The target was an aminomethyltransferase folate-binding domain-containing protein from a Planctomycetaceae bacterium.

Target sequence: MSLPITRTSPILPPASPGASRDVAGASLALWFDDAEQERRAAQRLALCDLSSLPRVGYKGNAATNWLREQQVPIPAETFESKRLRDGGIVLKVASDEYFLEAGPTGLDLPPQVANFPPECFPIVREDSSIVLCGVRSKDVLQQVCGYDFSTAALDRVVYTRLAGVDAAVFPASGFPQPLVKIWSDRSYAVSLWNSLVEICAEFEGPIIGAQALFTDLA

Starting minibinder sequence: DYDYREDEYRSDYGEVTVREYLNYRPPNFSRYLYEFRDRDGNVVLYETSRPLEEIIRELGLRR

Nothing was measured at the bench; all structures and effects on binding were a model's predictions.

The first design carried L45->S in the binder's fourth strand. L45 had rested against target F121 and I123, its backbone hydrogen bonding to those of target P122 and V124. Predicted affinity decreased sharply, and the starting sequence remained the working design. With serine, the binder could not be placed reliably, which suggested that strand pairing needed a hydrophobic side chain to support it.

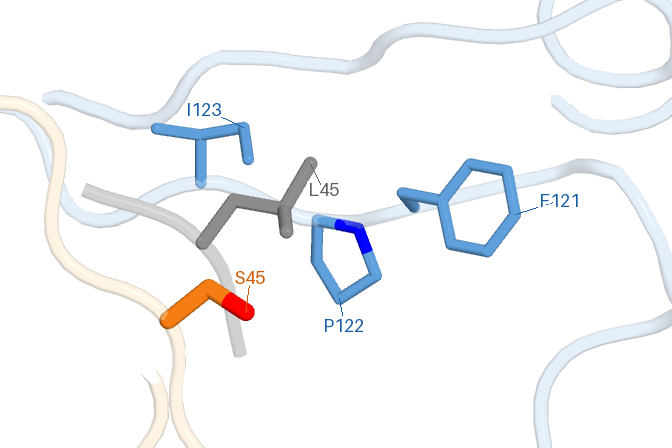
L45->S, with the old side chain in gray, the new one in orange, and target F121, P122 and I123 in blue. Here and below, any dashes link polar atoms that lie close in one sampled model; the text follows the consensus of the predictions, so the two can differ.

R31->I replaced a third-strand arginine that formed a salt bridge with target D185 but lay near the like-charged target R125. The mutation was predicted to be tolerated, with no clear gain, and was not kept. Isoleucine only grazed D185, while binder E47 gained a salt bridge to R125. Losing an attraction and a repulsion together may have evened out.

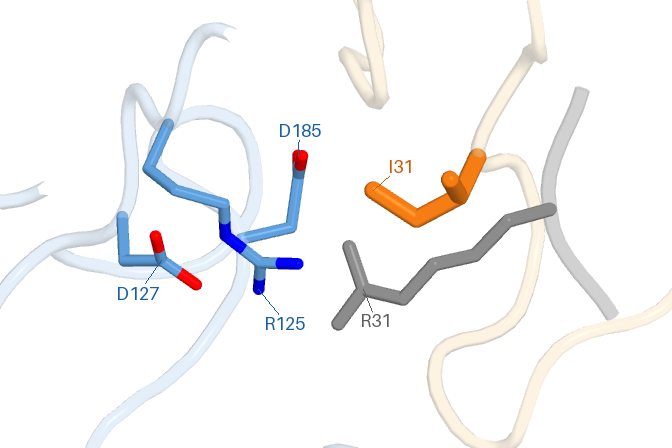
R31->I beside target R125, D127 and D185.

In the loop after the fourth strand, S49->N changed a serine that hydrogen bonded to target D185 through both backbone and side chain. Computed binding went up, and this became the working design. Asparagine kept the backbone bond, leaned against D185 and hydrogen bonded to target Y188. A slightly longer, still neutral side chain probably fitted this polar spot more closely.

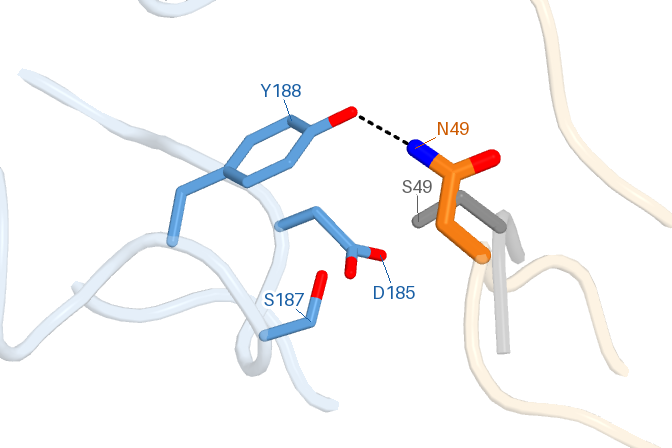
S49->N with target D185, S187 and Y188.

I56->L altered a residue in the binder's helix that had no lasting contact with the target. The modelled interaction got weaker, so isoleucine stayed. Leucine made no lasting contact either, and the interface offered no explanation; the binder's own packing may have been disturbed.

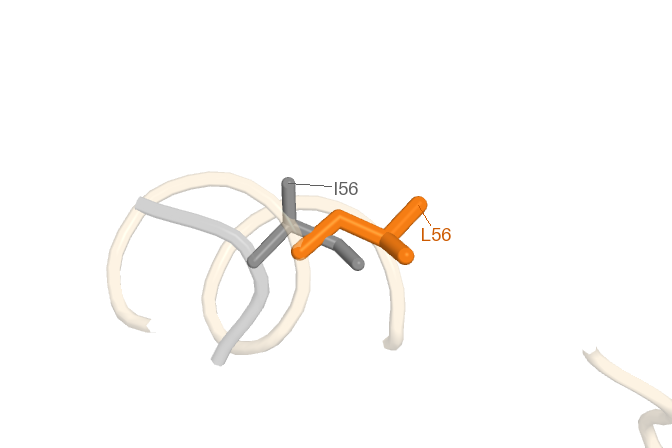
I56->L, with no target residue near enough to be drawn.

The next design, T48->R, replaced a fourth-strand threonine that hydrogen bonded to target E126. Computed binding went down steeply, and the mutation was discarded. Arginine lay against target D185 instead and formed a salt bridge with it. The new charge pair apparently could not make up for the lost hydrogen bond or the added bulk.

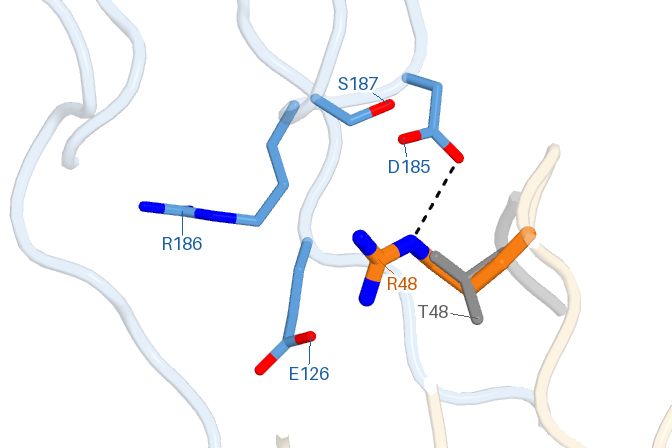
T48->R among target E126, D185, R186 and S187.

F29->W enlarged a binder loop residue nestled against target Y159, D166 and A167. Predicted affinity was essentially unchanged, and the working design kept phenylalanine. Tryptophan still touched Y159 and D166, and exchanged A167 for target A168, W183 and S184. The site seemed to accept either aromatic ring without rewarding the larger one.

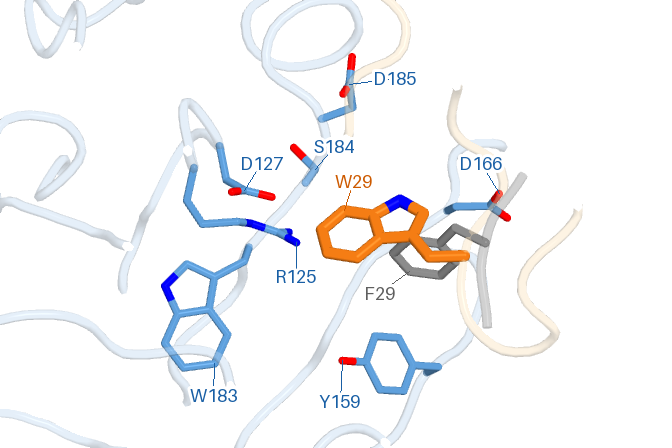
F29->W and its target surroundings, including Y159, D166, W183 and S184.

On the third strand, F36->H changed a ring that lay against M1 and L3 at the target's N terminus. This was predicted to be damaging and was dropped. Histidine scarcely reached M1 and no longer met L3, although binder F29 gained contacts elsewhere. The smaller, more polar ring was probably a poorer partner for these hydrophobic side chains.

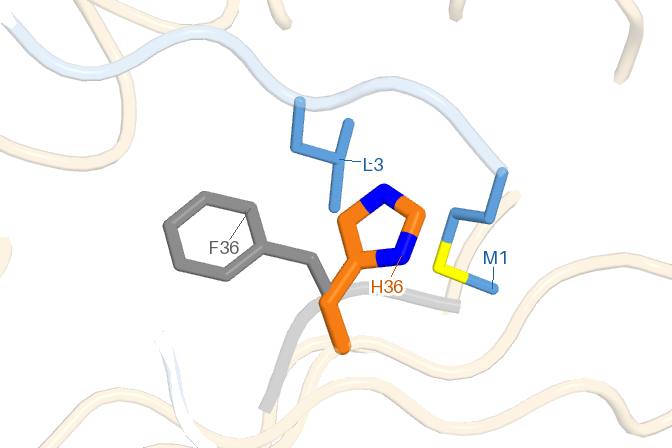
F36->H next to target M1 and L3.

V44->L lengthened a fourth-strand residue that also touched target M1 and L3. The modelled interaction got stronger, and the mutation joined S49->N in the working design. Leucine reached target P122 and V124, while binder Y13 came against target S2. The added hydrophobic reach may have reinforced the neighbouring strand pairing, which involved the same P122 and V124.

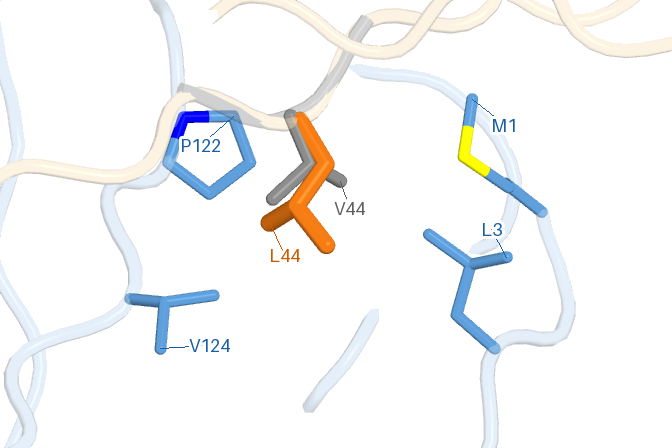
V44->L with target M1, L3, P122 and V124.

In the second strand, V16->I added a carbon to a valine that only brushed target L3. Predicted affinity increased greatly, and this mutation was carried forward too. Isoleucine itself had no persistent target contact. Elsewhere, binder Y24 gained a hydrogen bond to target K59, binder P27 settled against target V93 and E97, and binder R31 no longer sat close to target R125, although binder Y46 lost its hold on target E126. The benefit was probably indirect, with altered internal packing shifting how the binder's loop met the target.

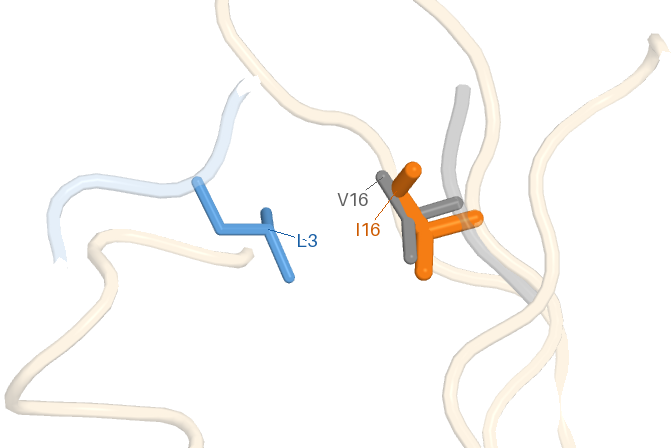
V16->I shown with target L3.

R50->L replaced a loop arginine that formed a salt bridge with target E126 and lay against the like-charged target R186. Computed binding went down markedly, so arginine was retained. Leucine still touched R186 but could not pair with E126, and the bond from binder Y24 to target K59 also disappeared. The salt bridge seemed to be worth more than relief from the nearby repulsion.

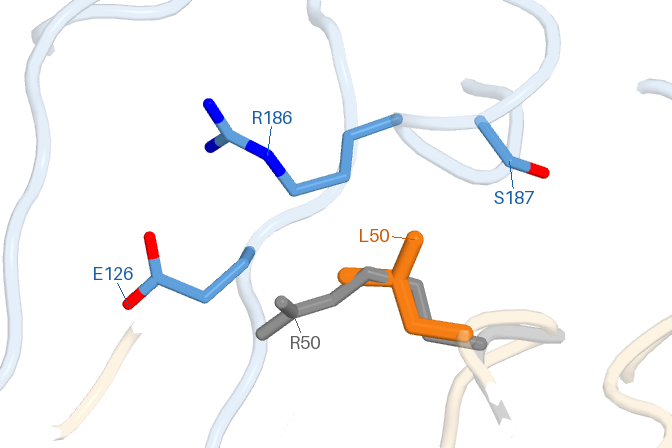
R50->L near target E126, R186 and S187.

Another loop mutation, Y13->K, exchanged the tyrosine resting on target S2 for lysine. It was predicted to be severely damaging and was not adopted. Lysine found no stable partner, and binder Y24 and P27 lost their contacts with target K59, A94 and E97. The ring may have helped to seat the binder in a way that a flexible, charged chain could not.

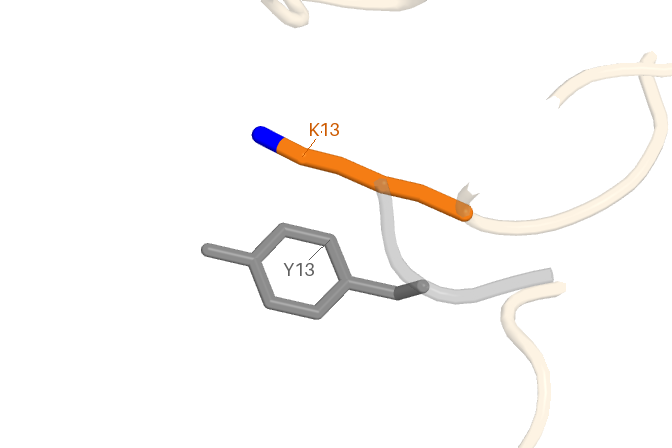
Y13->K, with the old binder overlaid on the new pose and no target residue close enough to be drawn.

L45->Q returned to the strand-pairing leucine, which by then touched target K59 as well as F121 and I123. The modelled interaction got much weaker, leaving the working design as it was. As with serine, no dependable bound arrangement emerged. Glutamine is much closer to leucine in size, so the two results together pointed to a need for hydrophobic character.

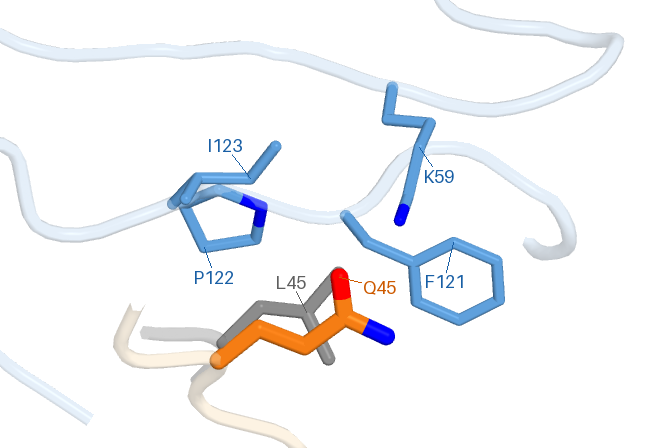
L45->Q with target K59, F121, P122 and I123.

T48->V kept the shape of the threonine bonded to target E126 but swapped its hydroxyl for a methyl group. Predicted affinity decreased by a wide margin, and threonine stayed. Valine touched E126 without hydrogen bonding, and binder Y24 and P27 lost contacts. Both substitutions at this position had removed the bond to E126, making the hydroxyl the likely important feature.

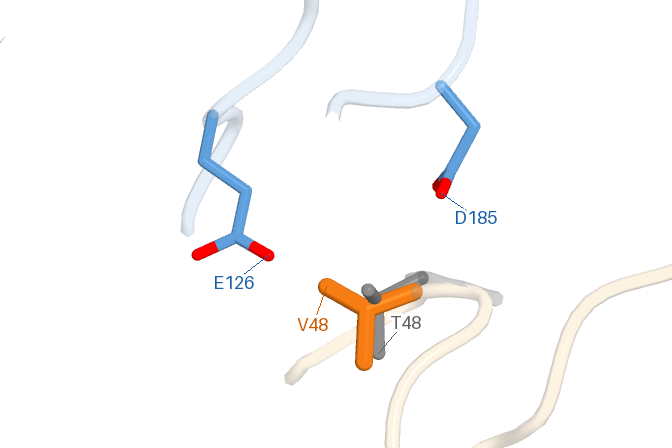
T48->V beside target E126 and D185.

N49->R replaced the asparagine introduced earlier, which now leaned on target D185 and bonded to it through the backbone. Computed binding went far down, and the mutation was set aside. Arginine preserved both contacts and also touched and hydrogen bonded to target Y188, so reaching Y188 was not sufficient in itself. Binder P27 came away from target V93 and E97, hinting that the long, charged side chain disturbed the wider fit.

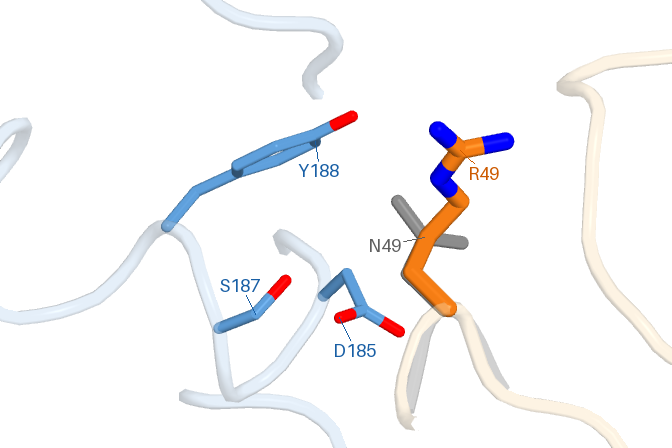
N49->R among target D185, S187 and Y188.

D38->W put a large aromatic ring on the third strand, where aspartate had touched target M1. The modelled interaction got far weaker, and the working design kept aspartate. Tryptophan spread over target M1, S2 and L3, while binder F36 lost target M1 and binder R50 no longer lay against target R186. The ring may have gained its contacts by displacing more useful ones.

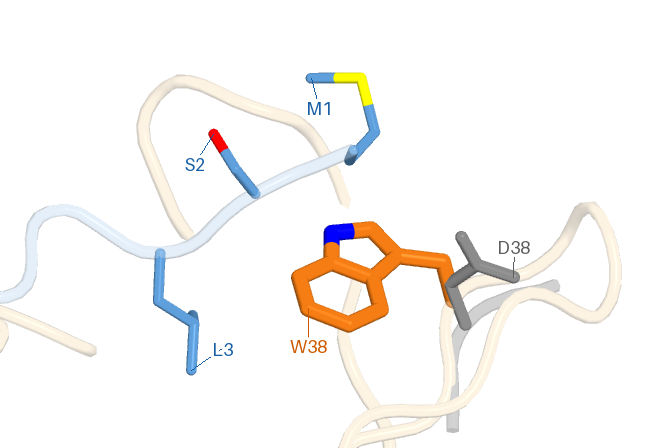
D38->W alongside target M1, S2 and L3.

The best design overall was V16->I/V44->L/S49->N, with a confidently modelled interface and predicted binding far stronger than at the start.

Final sequence: DYDYREDEYRSDYGEITVREYLNYRPPNFSRYLYEFRDRDGNVLLYETNRPLEEIIRELGLRR

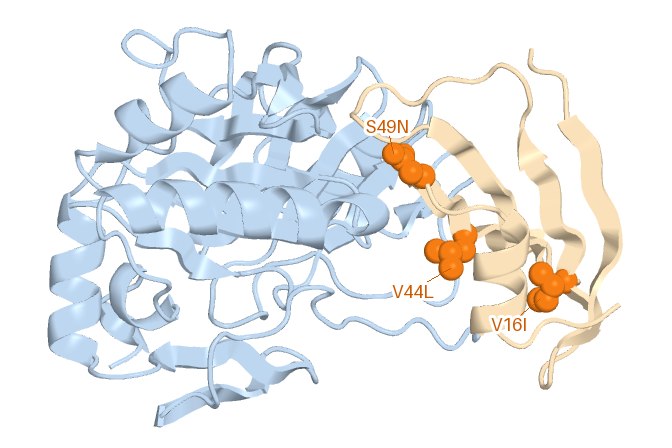
The whole final complex, with the target in pale blue, the binder in pale orange and the V16->I/V44->L/S49->N side chains as orange spheres.

Taken together, the predictions favored a binder whose fourth strand paired with the backbone of target P122 and V124, with hydrophobic L45 against target F121 and I123 and a leucine beside it at position 44. The adjoining polar patch favored a hydroxyl at binder position 48 and a positive charge at 50, both for target E126, and a modest, neutral asparagine at 49 against target D185. Binder F36 and Y13 suited the target's N terminus, and either phenylalanine or tryptophan served at position 29 against target Y159. Away from direct contact, isoleucine was preferred at binder positions 16 and 56.

The predictions argued against polar replacements for binder L45 or F36, lysine at 13, loss of either bond from 48 and 50 to target E126, and bulky substitutions at 38, 48 or 49, even when those made new contacts.